Mutations in a minibinder against a DUF3168 domain-containing protein

The binder covers a surface of the target made of one helix and the strands beside it. Along the helix, target residues K76 and K77 give one end a positive charge, Y80, D81 and N84 follow, and L87, L90 and S91 lie at the other end. The strands add a largely apolar face, with V104, V106 and I109 prominent, and V104 and V106 also offer their backbones for pairing. The target is a DUF3168 domain-containing protein from Bacillales, and the binder is a minibinder of 73 residues. All structures and binding effects described here are computed; nothing has been measured.

Target sequence: MIQTAMAELQKGIYERLSTDTALAKKVTGVFDYIGEDQLHPYVTVNEPISLPYNTKQSFGEELSIVINSWSTYAGKKESYDILNHCLSALSKKIEMTGFVIKKVDVDTIQVIDDADSRIKHGILRMKYVIQNN
Starting binder sequence: GNSPNAIYRGGPSIDHYVALVERMNEVVAEAPPDATVDDQEADVRRRGADVAAKIKPESFESFLAMMRDYIEN

Predicted structure:
């Protein structure tokens, strides 16, 4: 079976964000899954998805991943500021066993109101091009 | 030199995006109390022109839309 980078990417992003001291001052935690009440503001890291691509790379992947900020601040600024800290932390290279990150792009950043109107949901969608080592 | 293909592959790159955020933060911090969001966007266009030249125009406009939302909300 060809090894996919999905799990290693999610782990690498989670670890970089969890250990970033500037981000740690802004959020209660960084999580790769939320199944219970969590004090706001916080960050969650979604599972990556594989993107369709017109040009095939041997042994490589193009992965999309979403990083979420969750805030109860009565505006969008806190959610945006948290995502900007995430970007700063992720601008440092992530080391992955067995893979090399070739390209990191920012697709979208937005903040939307959650179904619970007290919550602002920031959405940072990133794209990674990764090759096996 | 730089390849035009880097501009067309997606993006902006995370480095270009962070640079635009830095320009935005400077503009917001320095804005006079009566500056409109349009005034601040014009200033970001000036300060970020070097980065805007390296990315797709639609990516830069998407960044400006985010910036305007940030400033107004």
């Amino acid at each position: 079976m060809i090894q996919t980078a999905m799990a290693e990417l999610q782990k690498g992003i989670y670890e970089r964000l969890s250990t970033d001291t500037a981000l740690a001052k802004k959020v209660t935690g960084v999580f790769d899954y939320i199944g219970e009440d969590q004090l706001h503001p916080y960050v969650t890291v979604n599972e990556p998805i594989s993107l369709p691509y017109n040009t095939k790379q041997s042994f490589g992947e193009e992965l999309s991943i979403v990083i979420n900020s969750w805030s109860t601040y009565a505006g969008k600024k806190e959610s945006y500021d948290i995502l900007n800290h995430c970007l700063s932390a992720l601008s440092k290279k992530i080391e992955m066993t067995g893979f090399v990150i070739k390209k990191v792009d920012v697709d979208t950043i937005q903040v939307i109101d959650d179904a619970d109107s007290r919550i602002k949901h920031g959405i940072l969608r990133m794209k990674y091009v990764i090759q096996n080592n | 030199g730089n390849s035009p293909n880097a501009i067309y592959r997606g993006g902006p790159s995370i480095d270009h995006y962070v640079a635009l955020v830095e320009r935005m933060n400077e503009v917001v911090a320095e804005a006079p109390p009566d500056a409109t969001v349009d005034d601040q966007e014009a200033d970001v266009r000036r300060r970020g022109a070097d980065v805007a030249a390296k990315i797709k125009p639609e990516s830069f406009e998407s960044f400006l839309a985010m910036m305007r939302d940030y400033i107004e909300n």

In the starting design, two parts of the binder make the modelled contacts. Near the front, P12 and I14 pair with the target strand through their backbones, while the side chains of I14, Y17 and V18 cover its apolar residues. At the far end, M66, D69, Y70, I71 and N73 meet the stretch from K76 to D81. Each mutant below is built from the best design so far and compared with it.

Mutant 1 carries S13I. S13 sits in the binder's first strand, between the two residues that pair with the target, and is only marginally in contact with the target's V104 and D105. Predicted affinity decreases sharply, and the best design so far stays unchanged. The model gives no reliable placement for I13, so there are no new contacts to read. A likely reason is size: isoleucine is bulkier than serine and may not be accommodated here.

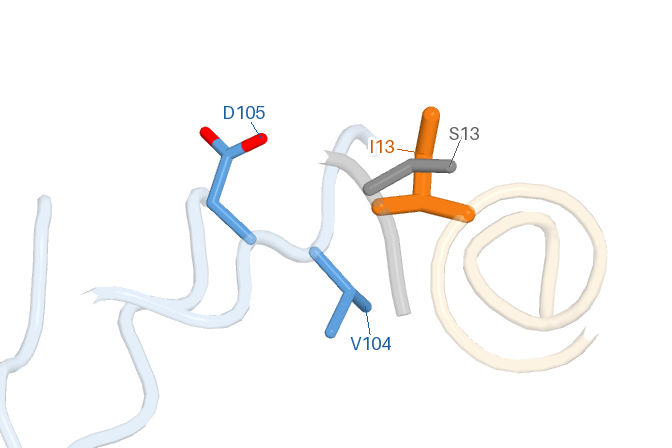
Close-up of S13I beside target residues V104 and D105, with the old side chain gray, the new one orange and the target blue. Throughout, dashed lines are the polar contacts of just the one model drawn; the text follows the consensus of the predictions, so the two can differ.

Mutant 2 combines D69W + Y70M in the binder's last helix. D69 forms a salt bridge with the target's K76 and hydrogen-bonds to Y80; Y70 lies against K77, Y80 and D81, with hydrogen bonds to K77 and D81. The pair is a far poorer predicted binder and is dropped. W69 still touches K76 and Y80, but M70 reaches only Y80, the binder shifts, and the contacts of I71 and N73 with the target disappear. Loss of the negative charge facing K76 probably contributes, though the two mutations cannot be separated.

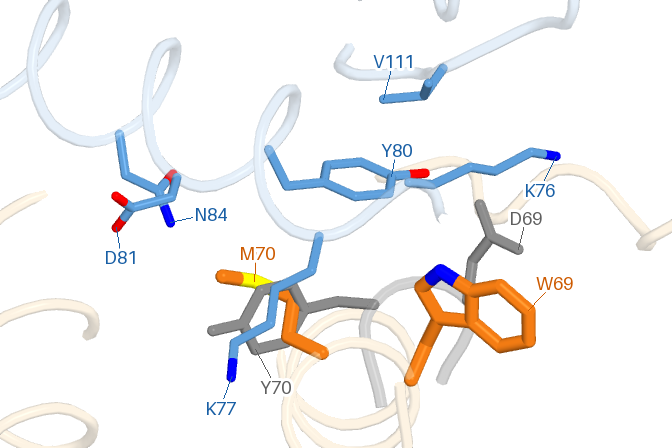
Close-up of D69W + Y70M near target residues K76, K77, Y80, D81, N84 and V111.

Mutant 3 carries G11Y. G11 lies in the first strand and makes only slight contact with the target's D105 and V106. The mutation is computed to be strongly unfavorable, so G11 is kept. Y11 does gain contact with V106, and the binder's Y17 picks up a hydrogen bond to N84, but the binder moves and the backbone pairing of P12 with V106 and of I14 with V104 is lost. Tyrosine is far larger than glycine, and its bulk is probably hard to fit beside a paired strand.

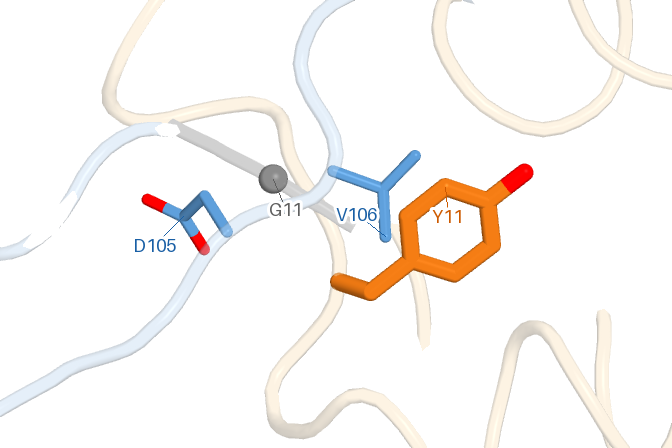
Close-up of G11Y with target residues D105 and V106.

Mutant 4 tests D69Y alone. In the best design so far, D69 pairs its charge with the target's K76 and hydrogen-bonds to Y80. The modelled interface deteriorates badly, and D69 remains. No dependable position is found for Y69, so its contacts are unknown. Tyrosine is polar but uncharged, which suggests that it cannot replace the attraction between aspartate and lysine.

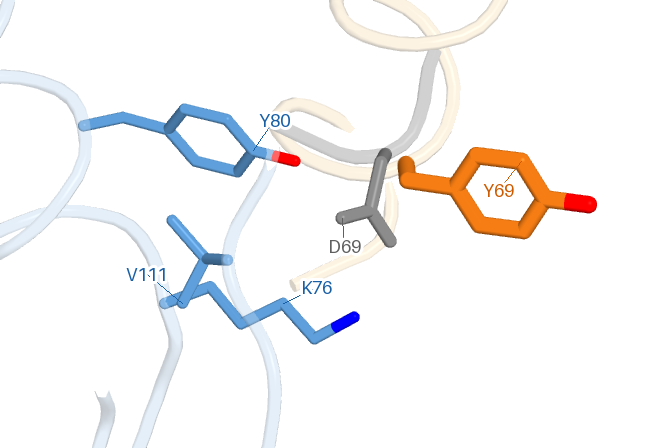
Close-up of D69Y, laid onto the earlier design's pose, with target residues K76, Y80 and V111.

Mutant 5 places a different acid at the same position, D69E, where the old side chain holds K76 and Y80 of the target. Predicted affinity is about level with the best design so far, and the mutation is not carried forward. E69 reproduces the salt bridge with K76 and the hydrogen bond to Y80. Elsewhere, the backbone hydrogen bonds of Y70 and I71 to K77 vanish, while N5, I7 and Y8 gain contacts with K76, Q110 and V106 respectively. Keeping the negative charge is the likely reason that the longer side chain is tolerated.

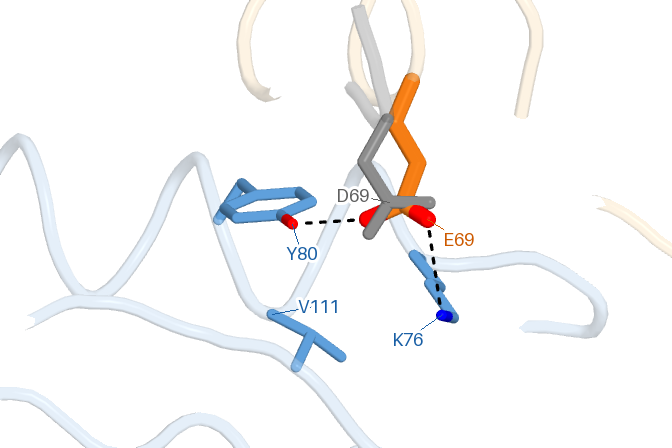
Close-up of D69E with target residues K76, Y80 and V111.

Mutant 6 joins I71W + N73Y at the end of the binder. I71 gives a backbone hydrogen bond to the target's K77; N73, in the closing loop, pairs backbone to backbone with K76 and rests against it. The predicted effect is negative, and neither mutation is kept. W71 has no steady contact with the target, whereas Y73 retains both contacts of N73. The backbone hydrogen bond of Y70 to K77 is also lost, despite new contacts from I7 and Y8. The bulk of tryptophan may disturb this end, but the pair does not show which mutation does the harm.

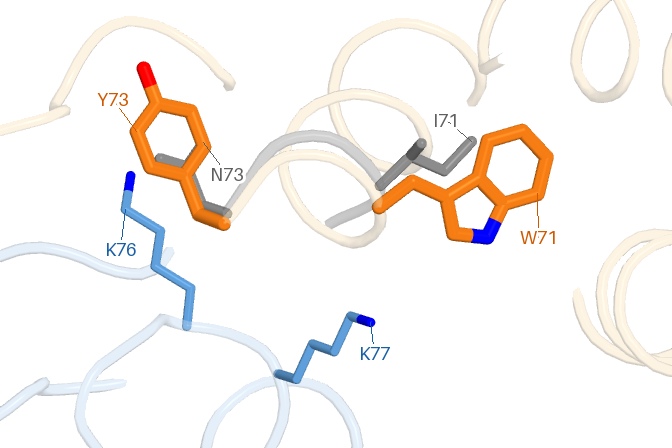
Close-up of I71W + N73Y with target residues K76 and K77.

Mutant 7 carries Y70H. Y70, in the last helix, lies against the target's K77, Y80 and D81 and hydrogen-bonds to K77 through its backbone and to D81. Predicted affinity falls by a large margin, so Y70 stays. H70 has no trustworthy placement in the model. Histidine is smaller and more polar than tyrosine, but without a reliable pose the cause remains open.

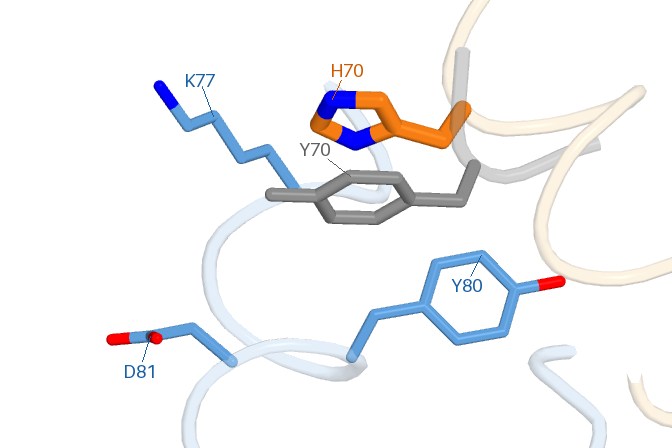
Close-up of Y70H with target residues K77, Y80 and D81.

Mutant 8 combines P12Y + D69Q. P12, in the first strand, pairs with the target's V106 through its backbone, and D69 bridges to K76 and hydrogen-bonds to Y80. This is a much poorer predicted binder than the best design so far, and both mutations are left behind. Y12 keeps the backbone pairing and adds side-chain contact with V106. Q69 keeps only the hydrogen bond to Y80, and several hydrogen bonds from Y70 and I71 are lost. Glutamine carries no charge to offer K76, a probable cost, although Y12 may also play a part.

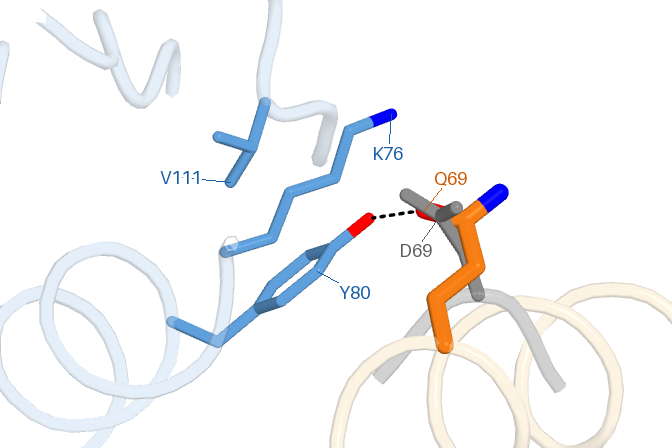
Close-up of D69Q, from the mutant P12Y + D69Q, with target residues K76, Y80 and V111.

Mutant 9 pairs R9S + D69I. R9 sits in the front loop with slight contact to the target's K127, while D69 makes its usual salt bridge with K76 and hydrogen bond to Y80. The combination is computed to be strongly unfavorable, and the best design so far is unchanged. Neither S9 nor I69 is placed with confidence. An apolar isoleucine cannot answer the charge of K76, which may explain much of the drop, but the share due to R9S is not isolated.

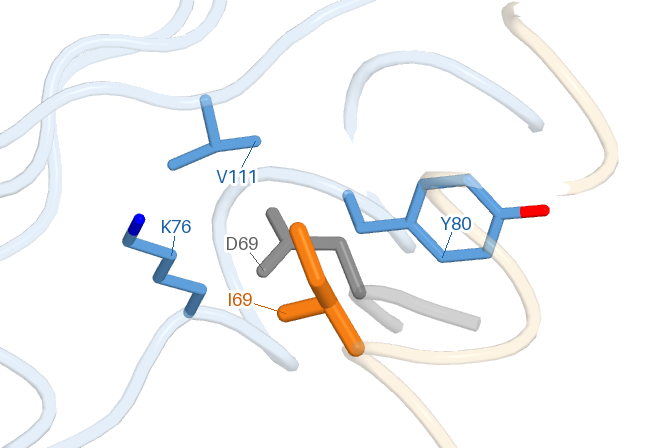
Close-up of D69I, from the mutant R9S + D69I, with target residues K76, Y80 and V111.

Mutant 10 carries G10I. G10 lies in the front loop, just before the first strand, and touches the target's K127 only lightly. The modelled interface improves, and G10I is carried forward into a new best design. I10 now sits against V106 and I109 and pairs backbone to backbone with D107. Nearby, P4 and N5 gain backbone hydrogen bonds to K76 and Q110, and I7 reaches T108. An apolar side chain meeting an apolar patch, where glycine had none to offer, is the likely benefit.

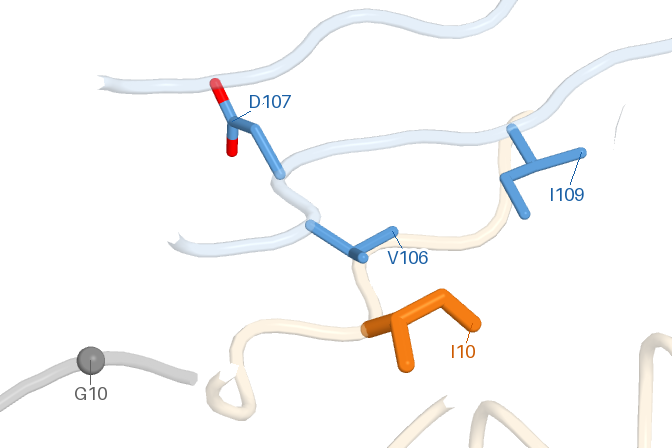
Close-up of G10I, with the old binder laid onto the new pose, and target residues V106, D107 and I109.

Mutant 11 returns to the closing loop with N73I. N73 pairs with the backbone of the target's K76 and lies against that residue. The result is a poorer predicted binder, and N73 is retained. I73 touches K76, K77 and Y80, yet its backbone pairing with K76 is gone, as are the backbone hydrogen bonds of Y70 and I71 to K77. Wider side-chain contact does not appear to make up for these losses, and an apolar residue is a doubtful partner for two lysines.

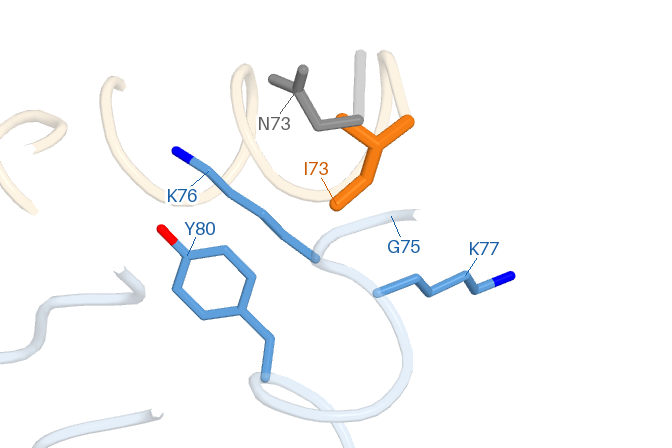
Close-up of N73I with target residues G75, K76, K77 and Y80.

Mutant 12 combines P12M + D15N. P12 pairs with the backbone of the target's V106, and D15, early in the first helix, has only faint contact with S91. The predicted effect is positive, and both mutations enter the best design so far, alongside G10I. M12 keeps the backbone pairing and N15 stays just as marginal. G11 gains backbone pairing with D107, while R9 loses its contact with T108. These small changes do not explain the gain clearly, and the credit cannot be divided between the two mutations.

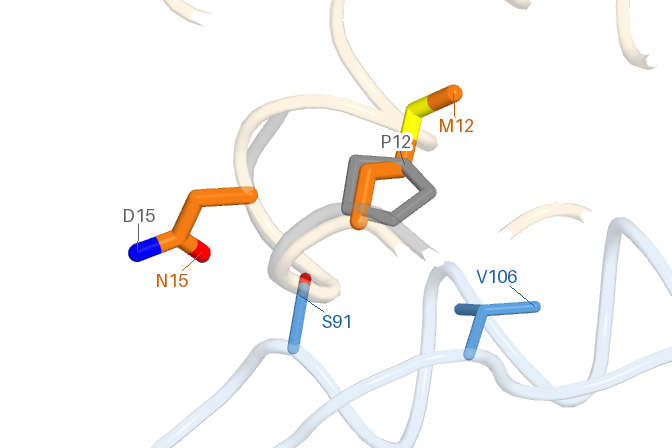
Close-up of P12M + D15N with target residues S91 and V106.

Mutant 13 joins R9K + Y70A. R9 makes light contact with the target's D107 and T108; Y70 covers K77, Y80 and D81 and hydrogen-bonds to K77 and D81. Predicted affinity hardly moves, and neither mutation is adopted. K9 behaves as R9 did, keeping its positive charge. A70 touches only Y80, and the backbone hydrogen bonds of residues 70 and 71 to K77 are absent. So many lost contacts would suggest a penalty, and the contacts do not explain why none is predicted.

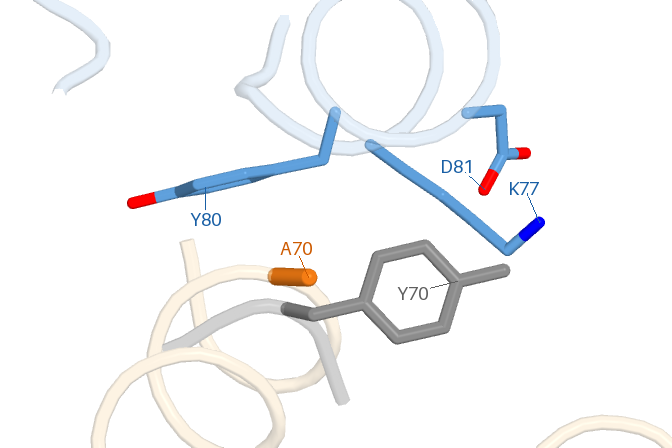
Close-up of Y70A, from the mutant R9K + Y70A, with target residues K77, Y80 and D81.

Mutant 14 carries I71L. In the last helix, I71 contributes a backbone hydrogen bond to the target's K77. The mutation is computed to be neutral, and I71 stays in the best design so far. L71 makes the same hydrogen bond. Leucine and isoleucine are similar in size and equally apolar, which fits the lack of change.

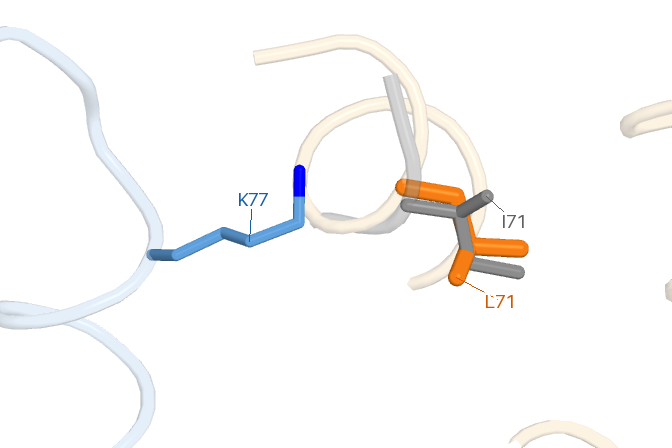
Close-up of I71L with target residue K77.

Mutant 15 carries I7V in the front loop, where I7 lies against the target's T108 and Q110. The mutant is predicted to bind about as well as the best design so far, which keeps I7. V7 touches the same two residues. Valine is only slightly smaller and still apolar, so the exchange probably alters little.

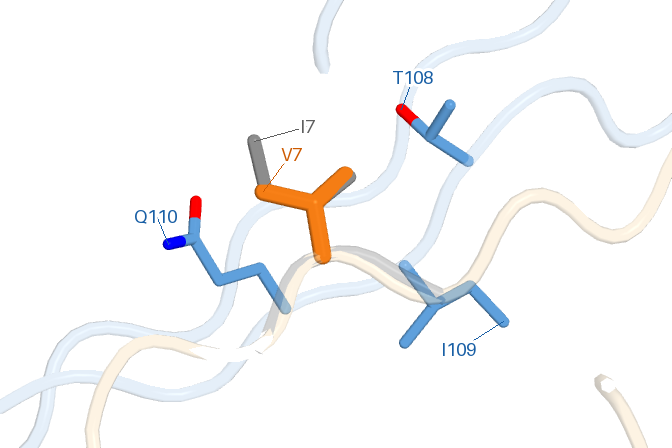
Close-up of I7V with target residues T108, I109 and Q110.

Mutant 16 tests G11N. G11 now pairs through its backbone with both V106 and D107 of the target. No clear change in predicted affinity follows, and the glycine is kept. N11 maintains both pairings. As the contact runs through the backbone, a modest polar side chain is apparently acceptable.

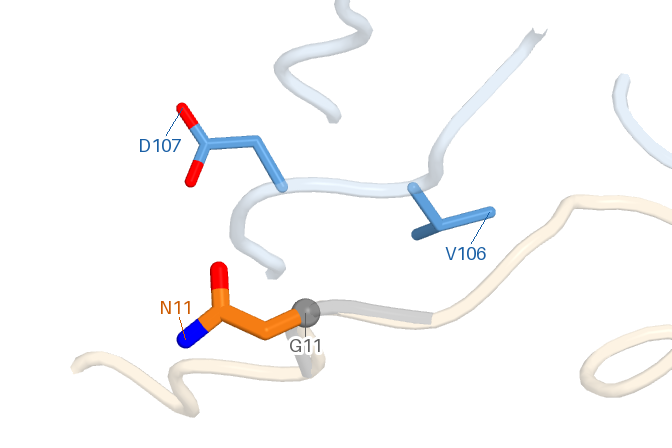
Close-up of G11N with target residues V106 and D107.

Mutant 17 places an acid at the same position, G11D, replacing the glycine that pairs with the target's V106 and D107. The modelled interface is again roughly equal to that of the best design so far, and the mutation is not taken up. D11 preserves both backbone pairings. The added negative charge near D107 brings no visible penalty, perhaps because the backbone does the work here.

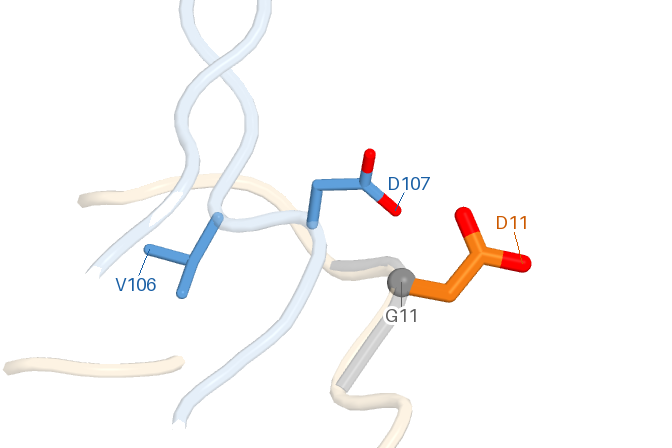
Close-up of G11D with target residues V106 and D107.

Mutant 18 combines M12R + D69Q. M12 pairs with the backbone of the target's V106, and D69 holds K76 by charge and Y80 by a hydrogen bond. Predicted affinity decreases heavily, and both mutations are rejected. R12 keeps its backbone pairing, and Q69 still meets Y80 but no longer K76. Y8, R9 and I14 gain contacts, whereas N5, Y17 and M66 lose some. The missing charge opposite K76 is a plausible cause, but the effect of R12 is not isolated.

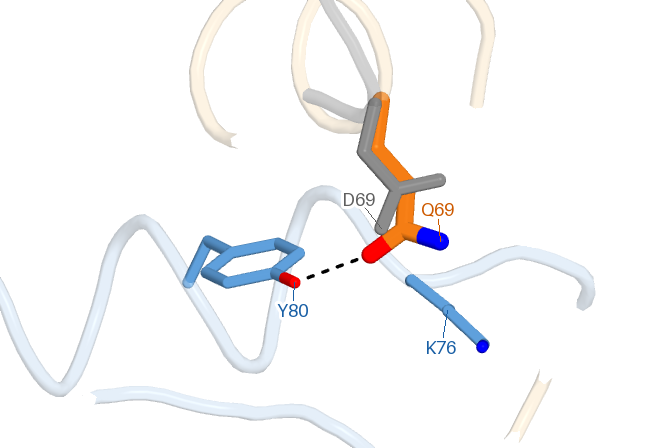
Close-up of D69Q, from the mutant M12R + D69Q, with target residues K76 and Y80.

The overall best design is therefore the starting binder with G10I + P12M + D15N, and it is predicted to bind far better than the start.

Final binder sequence: GNSPNAIYRIGMSINHYVALVERMNEVVAEAPPDATVDDQEADVRRRGADVAAKIKPESFESFLAMMRDYIEN

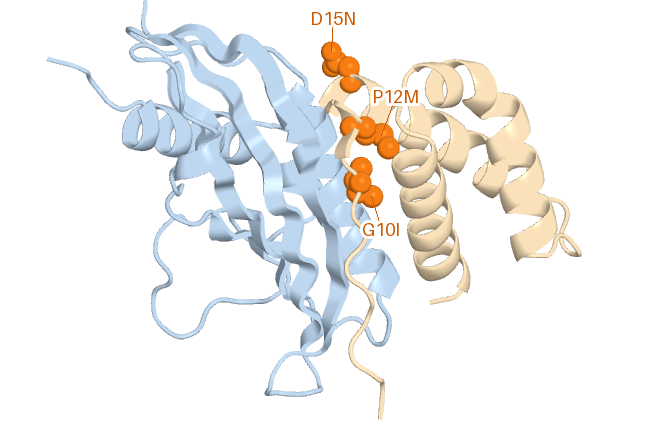
The whole final complex, with the target pale blue, the binder pale orange and the side chains that differ from the start shown as orange spheres.

What this target wants from a binder, as far as the predictions go, is an acid at one end and an apolar, well-paired strand region at the other. The clearest requirement is at binder position 69, opposite the target's K76 and Y80. Aspartate and glutamate are predicted to do equally well, while tyrosine alone, and tryptophan, glutamine or isoleucine in combinations, all accompany large losses. The predictions favor keeping a negative charge there.

Around the target's V106 and I109, they favor an apolar side chain at position 10, where isoleucine replaces glycine with a gain. Position 11 works through its backbone: glycine, asparagine and aspartate are equivalent in the later design, whereas tyrosine is strongly unfavorable in the starting one. Bulk is also best avoided at position 13, judging by S13I. At position 12, methionine belongs to a favorable pair, while tyrosine and arginine appear only in poor mutants that also lose the acid at 69, so their own effects are unknown.

At the binder's end, asparagine is the preferred choice at position 73, with isoleucine poorer and tyrosine tested only alongside I71W. Position 71 accepts isoleucine or leucine; tryptophan there is doubtful. Position 70 is unresolved, since histidine is very unfavorable in the starting design but alanine, together with R9K, is neutral in the later one. I14, Y17, V18 and M66 supply much of the apolar contact with the target's L87, L90, V106 and I109. They are never mutated here, so keeping them is a sensible default rather than a tested lesson.